Engineer: The target is an HTH cro/C1-type domain-containing protein from Levilactobacillus, possibly just one domain of it, and the binder is an antibody Fv.

Target: MANISFDDFLNDRLNDPQERKLFEEANVKFEVGYQLYQARQKANLSRQQLAQKVGLSANDIGQIERGEEVPLKTLQQVANGLDLKLTWNLESIIS

Starting design: VH: QVQLVQSGAEVKKPGASVKVSCKASGYTFTNGPMHWVRQAPGQGLEYMGWIDPEDGDTNYAQKFQGRVTMTRDTSISTVYMEVRRLRSDDTAVYYCATGRYLPLVWGQGTLVTVSS VL: DIVMTQSPSSLSASVGDRVTITCRASQNVSSLLHWYQHEPGKAPKLLIYAASNLAGGVTSRFSGSGSGTDFTLTISTLQPEDFATYYCLQYSPSLSTFGGGTKVDIK

Co-folded model of the target and the binder:
Amino acid sequence: MANISFDDFLNDRLNDPQERKLFEEANVKFEVGYQLYQARQKANLSRQQLAQKVGLSANDIGQIERGEEVPLKTLQQVANGLDLKLTWNLESIIS
Amino acid sequence: QVQLVQSGAEVKKPGASVKVSCKASGYTFTNGPMHWVRQAPGQGLEYMGWIDPEDGDTNYAQKFQGRVTMTRDTSISTVYMEVRRLRSDDTAVYYCATGRYLPLVWGQGTLVTVSS
Amino acid sequence: DIVMTQSPSSLSASVGDRVTITCRASQNVSSLLHWYQHEPGKAPKLLIYAASNLAGGVTSRFSGSGSGTDFTLTISTLQPEDFATYYCLQYSPSLSTFGGGTKVDIK
């Protein structure tokens, strides 16, 4: 393999994609940030280019992708700029 | 294999500057931040700050504000960490580490000795 | 910067002992608290991530618990290879901080 996927990189020391997924599910802001990072990379946009497209700063994009707390409206703006629809599901945690 | 290789040991005098390099391989360099951590002899681990290789954004621990500068060169997948106005208590092993959610893969460490 | 207060700073124990180390954060860090083992001359090794999850390849003698501000690392049956210094790390996308460390020495 000439290139390592982001999933492979994240799991080198954790060694288990399921452990990584459980960590991300427990930390919703990290999961959303990671998905937006991946979408921006697939769109071949720099953080500055995406920021200009959605009326934010490159710093804002970086904060979101790193999982810092940001308003939900801001997440929606970024997702829209990537031609994504941000949706939520609320699931019962009663088992 | 994800690997971080740091520059070699340095001996400096008080008041000088040191610049440690950290070359990344085996992954997409811009996927997550590069952390810097140091340990002085007989002391605990001390988090210094991070640089995001994607855009060069940084954040430094309060203790290092104004004395530390982190930069990167994406063409060679390398991060640099510079400490200015060195003091004897800056003698430490300096580590780079990468990981989106925590310092996960660590470099081998760089001993910086500051002596008069 | 978030302050992590780790206790004890050192302890002496015998092989087979149960060891408990604590960290307290100056503010709520949710479950974003990791535990590292550090031996002189080596890079730190991740033991527990997100408060209670055992890292891959780490013996089940190690366990973690807690959330918010109070966290505990437990070694159920201390082994000779466990004599090291242990650190908690609170992770934040903005800035992380280590606890002061706990040196576990042979009694």

What is the site like?

Analyst: It is mostly helical, with an aromatic patch including Phe6, Phe23, Phe30, Tyr34 and Tyr37, and a basic group of Arg40, Arg47 and Arg66. Numbering is sequential along each chain, not by an antibody scheme. Every structure and outcome here is predicted rather than measured.

Engineer: The first trial pairs heavy Y101W with light L54K. What happens?

Analyst: Heavy Tyr101, in CDR-H3, lies against the target's Leu10, Phe23 and Phe30, while light Leu54 has no regular partner. Predicted affinity is about the same, so neither mutation is kept. Tryptophan retains both phenylalanines but loses Leu10, and the lysine finds nothing. A bigger ring seems to add little here.

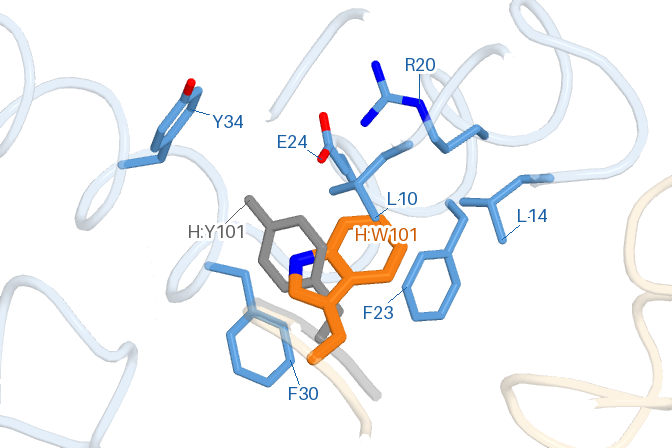
Heavy Y101W near Leu10, Phe23 and Phe30, with the old side chain gray, the new one orange and target residues blue. In every panel, a dashed line is a polar contact in that particular model; the text goes by what most predictions agree on, which may be fewer bonds.

Engineer: What about heavy T30P and L104M with light L32G?

Analyst: Heavy Thr30 grazes the target's Tyr37 and Gln41, heavy Leu104 brushes Phe9, and light Leu32 rests on Phe30. This variant underperforms the starting design in silico. Methionine reaches Leu10 and Arg13, but proline only skims Tyr37 and glycine gives up Phe30. Losing that hydrophobic cover may outweigh the gains, though no mutation is isolated.

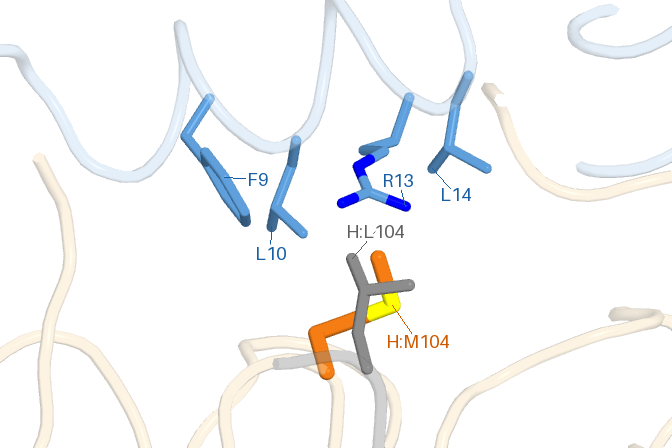
Heavy L104M beside the target's Phe9, Leu10, Arg13 and Leu14.

Engineer: And heavy P103L alone?

Analyst: This CDR-H3 proline makes no lasting target contact. The mutation is predicted to boost binding and gives the current lead. Leucine makes no lasting contact either, but heavy Asn31 gains a hydrogen bond to the target's Tyr34, the heavy Thr30 backbone gains one to Tyr37, and light Leu32 meets Asn27. Removing proline's constraint may let the loops settle differently.

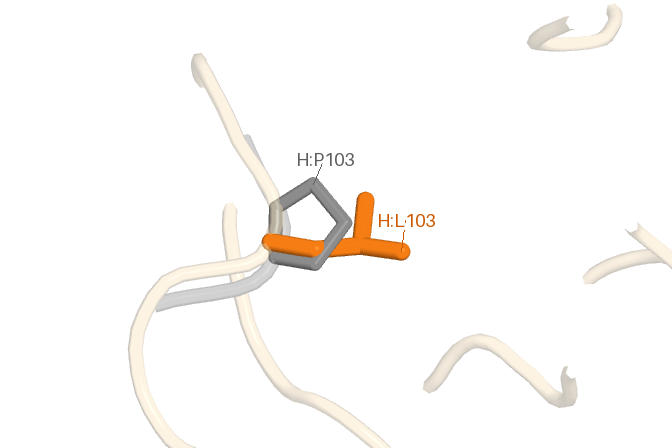
Heavy P103L, with no target residue near enough to draw.

Engineer: How do heavy E54D and light Y49F fare on that lead?

Analyst: Heavy Glu54, in CDR-H2, forms a salt bridge with the target's Arg40, hydrogen-bonds to Gln41 and leans on Arg47. Light Tyr49, a framework residue, touches Leu14. Predicted affinity is essentially unchanged, and the lead stays. Aspartate bridges both arginines but sits near the like-charged Glu65, effects that may cancel. Phenylalanine contacts Leu14 and Phe23.

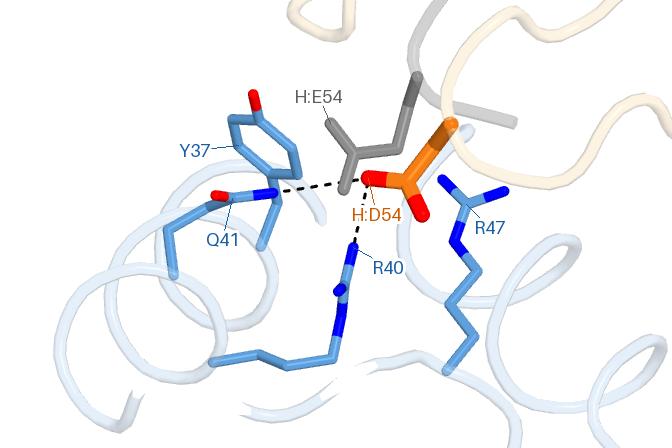
Heavy E54D among the target's Tyr37, Arg40, Gln41 and Arg47.

Engineer: Suppose heavy E54D comes with heavy D55Q and D57S.

Analyst: Alongside Glu54's contacts, heavy Asp55 pairs with the target's Arg47 and heavy Asp57 with Arg66. The variant is expected to be a far weaker binder and is dropped. It has no reliably predicted placement, so its contacts cannot be read. Since E54D was tolerated before, removing two negative charges facing arginines is the likelier cause.

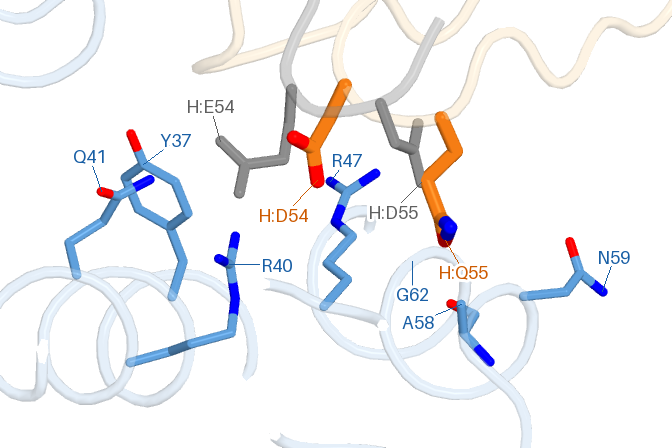
Heavy E54D and D55Q near the target's Arg40, Gln41 and Arg47.

Engineer: What do heavy N31V and light A50G do?

Analyst: Heavy Asn31, in CDR-H1, hydrogen-bonds to the target's Tyr34, and light Ala50 sits against Phe23. The pair outperforms the current lead in silico and replaces it. Valine nestles among Phe6, Tyr34 and Tyr37, while glycine hardly reaches Phe23. Heavy Arg100 trades a bond to the Glu65 backbone for a salt bridge with Glu31. A nonpolar side chain plausibly suits those rings, but the mutations share the credit.

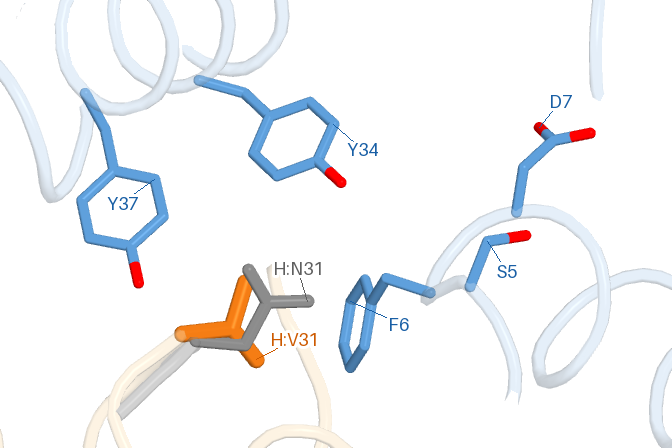
Heavy N31V beside the target's Phe6, Tyr34 and Tyr37.

Engineer: What if light Y49F is combined with light Y91W?

Analyst: Light Tyr49 now touches the target's Leu14 and Phe23, and light Tyr91, in CDR-L3, meets Phe30. Predicted affinity is lower, so both tyrosines stay. The replacements keep the same partners, so contacts do not explain the drop. Y49F appeared in a neutral trial, which tentatively points to tryptophan's bulk.

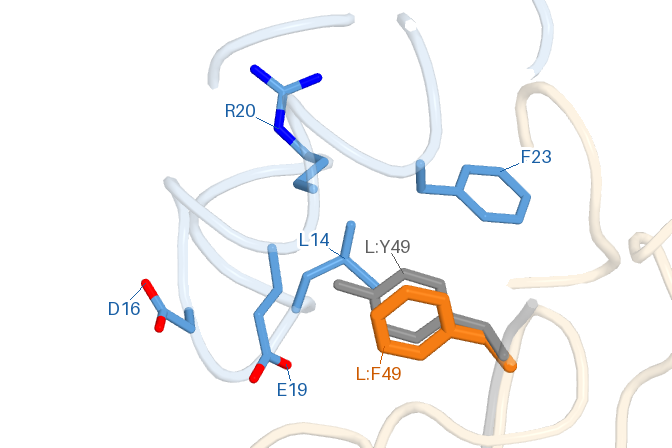
Light Y49F near the target's Leu14, Arg20 and Phe23.

Engineer: How about heavy E54Q by itself?

Analyst: Heavy Glu54 still engages the target's Arg40, Gln41 and Arg47. The mutation is predicted to destabilize the complex greatly and is discarded. Glutamine touches Tyr37 and Arg47 and hydrogen-bonds to Arg40, but the salt bridge and the Gln41 bond vanish, and neighboring contacts loosen. Glutamine nearly matches glutamate in shape, and aspartate was tolerated, so charge appears to be what matters.

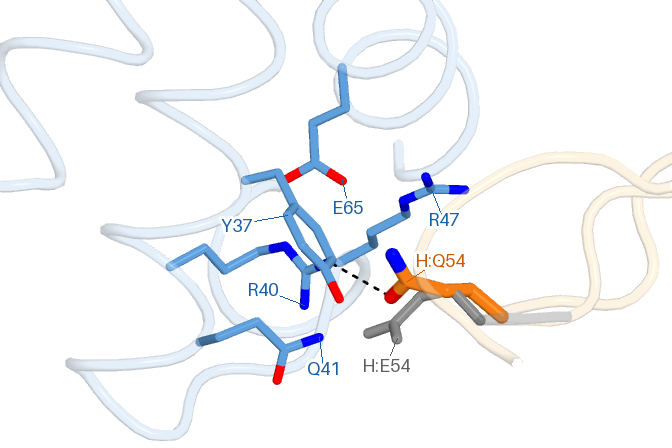
Heavy E54Q facing the target's Tyr37, Arg40, Gln41 and Arg47.

Engineer: And heavy D52S, in the same loop?

Analyst: Heavy Asp52 forms salt bridges with both Arg47 and Arg66 of the target. With serine, predicted affinity is far lower, and the lead stands. The complex gets no dependable model. A short, neutral side chain presumably cannot replace a carboxylate holding two arginines together.

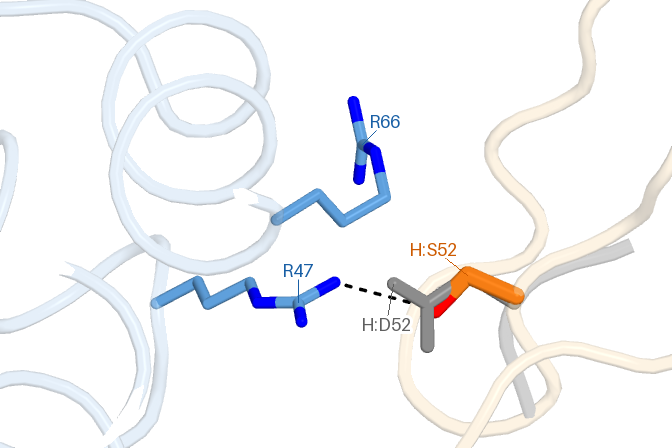
Heavy D52S with the target's Arg47 and Arg66.

Engineer: What comes of heavy R100M with light Y49R?

Analyst: Heavy Arg100 lies along the target's Phe6 and Tyr34 and pairs with Glu24 and Glu31, while light Tyr49 covers Leu14 and Phe23. Together the mutations are predicted to diminish binding, and neither is kept. Methionine holds both rings and adds Phe30 but cannot form salt bridges. The new arginine swaps Phe23 for Glu19. Either loss could be responsible.

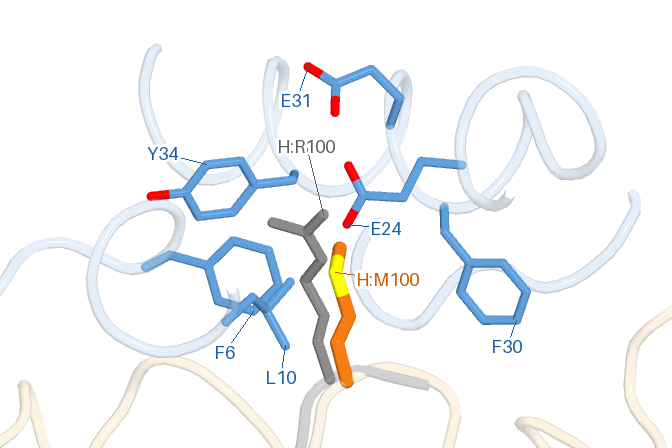
Heavy R100M among the target's Phe6, Glu24, Phe30, Glu31 and Tyr34.

Engineer: Take heavy G26K with light S31E and Y91N.

Analyst: Heavy Gly26 skims the target's Asn3 and Ile4, light Ser31 hydrogen-bonds to Asn27, and light Tyr91 rests on Phe30. This set underperforms in silico by a wide margin and is set aside. Lysine reaches Met1, but glutamate has no stable partner and asparagine scarcely meets Phe30. Losing both a hydrogen bond and aromatic contact probably contributes.

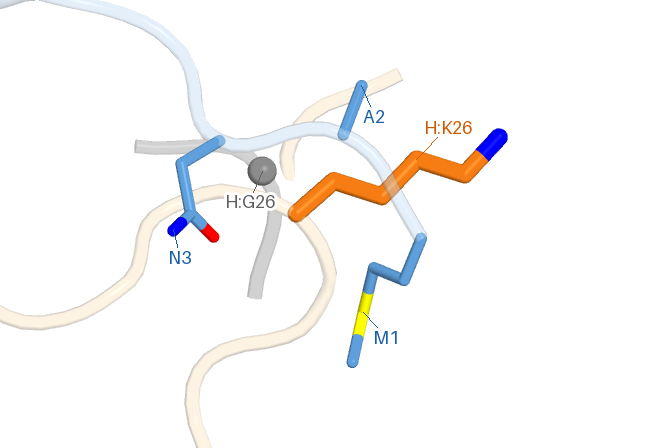
Heavy G26K near the target's Met1, Ala2 and Asn3.

Engineer: What about heavy R100I with light L32H and P93S?

Analyst: Heavy Arg100 has its two target rings and two glutamates. Light Leu32 and Pro93 both touch Phe30, and the proline also meets Gly67 and Glu68. A weaker binder is expected, so the lead holds. The antibody shifts on the target: isoleucine keeps the rings without the salt bridges, histidine turns to Lys29, and serine disengages. Uncovering Phe30 and removing the charge may both cost something.

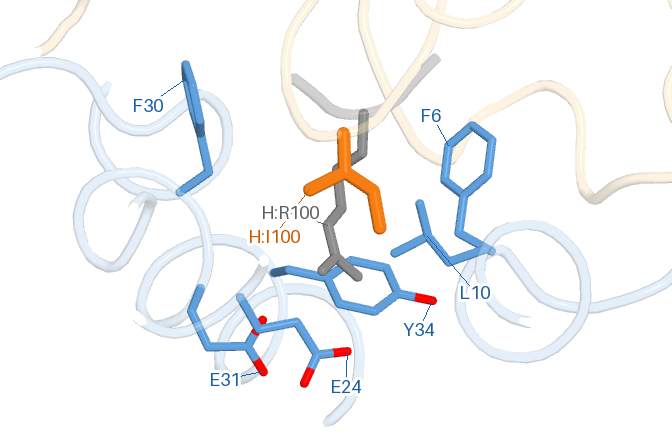
Heavy R100I near the target's Phe6, Glu24, Glu31 and Tyr34.

Engineer: How does heavy D57A do with light S30G and N53S?

Analyst: Heavy Asp57 pairs with the target's Arg66, light Ser30 has no consistent contact, and light Asn53, in CDR-L2, touches Glu19. The trio is predicted to stabilize the complex and becomes the current lead. Ser53 hydrogen-bonds to Glu19, glycine stays unengaged, and alanine only brushes Arg66. Backbone hydrogen bonds appear from heavy Gly26 to Ile4 and heavy Thr30 to Tyr37. These bonds may explain the gain, though no mutation is isolated, and the Asp57 salt bridge looks dispensable.

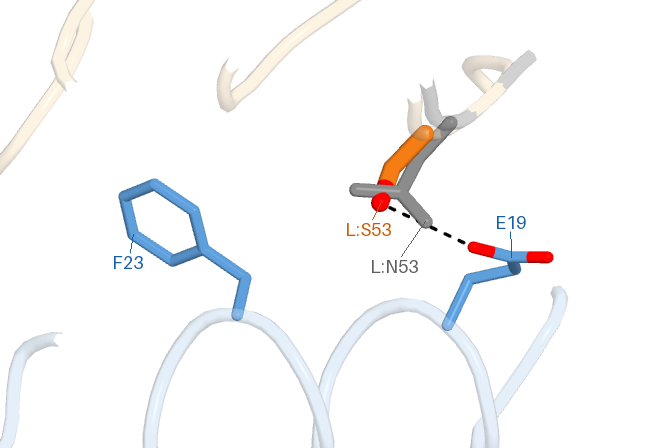
Light N53S beside the target's Glu19 and Phe23.

Engineer: What does heavy T30W do?

Analyst: Heavy Thr30 hydrogen-bonds to the target's Tyr37 through both backbone and side chain. Predicted affinity stays about level, and threonine remains. Tryptophan lies against Tyr37 and Glu65, its broad surface perhaps making up for the lost bonds.

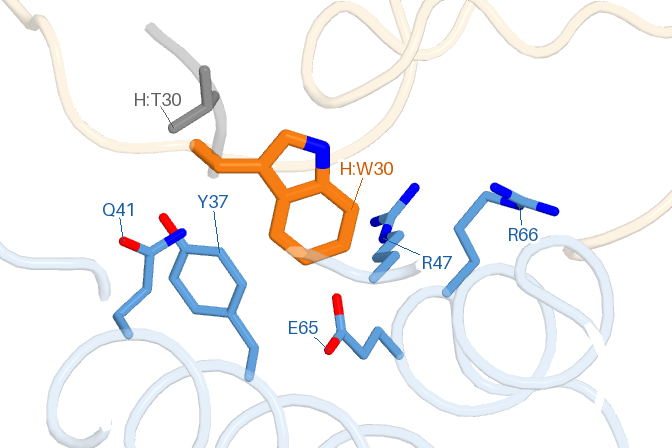
Heavy T30W near the target's Tyr37 and Glu65.

Engineer: And heavy T30V with light L32Q?

Analyst: Heavy Thr30 has those same bonds, and light Leu32 contacts the target's Phe23, Asn27 and Phe30. The variant is expected to be a weaker binder and is not kept. Valine just grazes Tyr37, offering neither threonine's hydroxyl nor tryptophan's surface. Glutamine hydrogen-bonds to Asn27 and keeps Phe30 but leaves Phe23. Either change may account for the result.

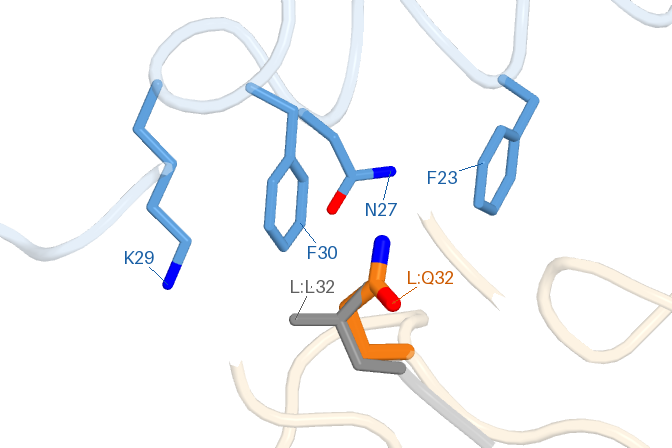
Light L32Q among the target's Phe23, Asn27, Lys29 and Phe30.

Engineer: Which design comes out best overall?

Analyst: The one carrying heavy N31V, D57A and P103L with light S30G, A50G and N53S. It far outperforms the start in silico, and its interface is predicted with confidence.

Final design: VH: QVQLVQSGAEVKKPGASVKVSCKASGYTFTVGPMHWVRQAPGQGLEYMGWIDPEDGATNYAQKFQGRVTMTRDTSISTVYMEVRRLRSDDTAVYYCATGRYLLLVWGQGTLVTVSS VL: DIVMTQSPSSLSASVGDRVTITCRASQNVGSLLHWYQHEPGKAPKLLIYGASSLAGGVTSRFSGSGSGTDFTLTISTLQPEDFATYYCLQYSPSLSTFGGGTKVDIK

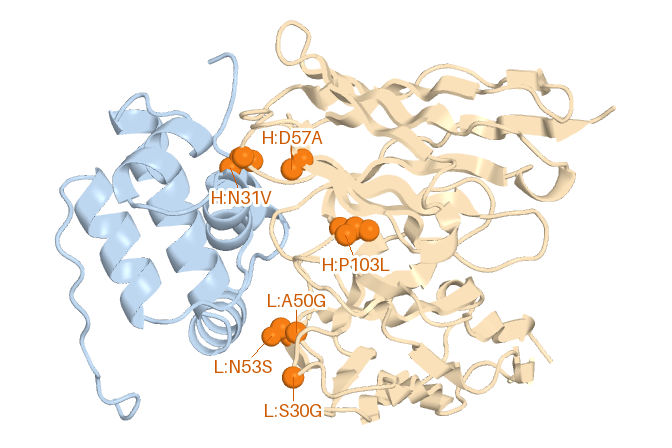
The final complex, with the target pale blue, the binder pale orange and side chains that differ from the start as orange spheres.

Engineer: So what does this target want from a binder?

Analyst: The predictions most clearly favor acids at heavy 52 and 54, facing the target's Arg40, Arg47 and Arg66. Heavy Asp55 supports them, while heavy 57 can be neutral. For the aromatic patch, they favor valine at heavy 31 against Phe6, Tyr34 and Tyr37, and heavy Tyr101 with light Leu32, Tyr49, Tyr91 and Pro93 around Phe23 and Phe30. Heavy Arg100 combines ring contact with salt bridges, in the final model to Asp7 and Glu31. Heavy Thr30 and light Ser53 supply hydrogen bonds to Tyr37 and Glu19, and leucine is preferred to proline at heavy 103.

The models argue strongly against neutralizing heavy 52 or 54. More tentatively, since those mutations came in groups, they disfavor removing the charge at heavy 100 or putting small or polar residues around Phe30. No trial introducing tryptophan brings a predicted gain.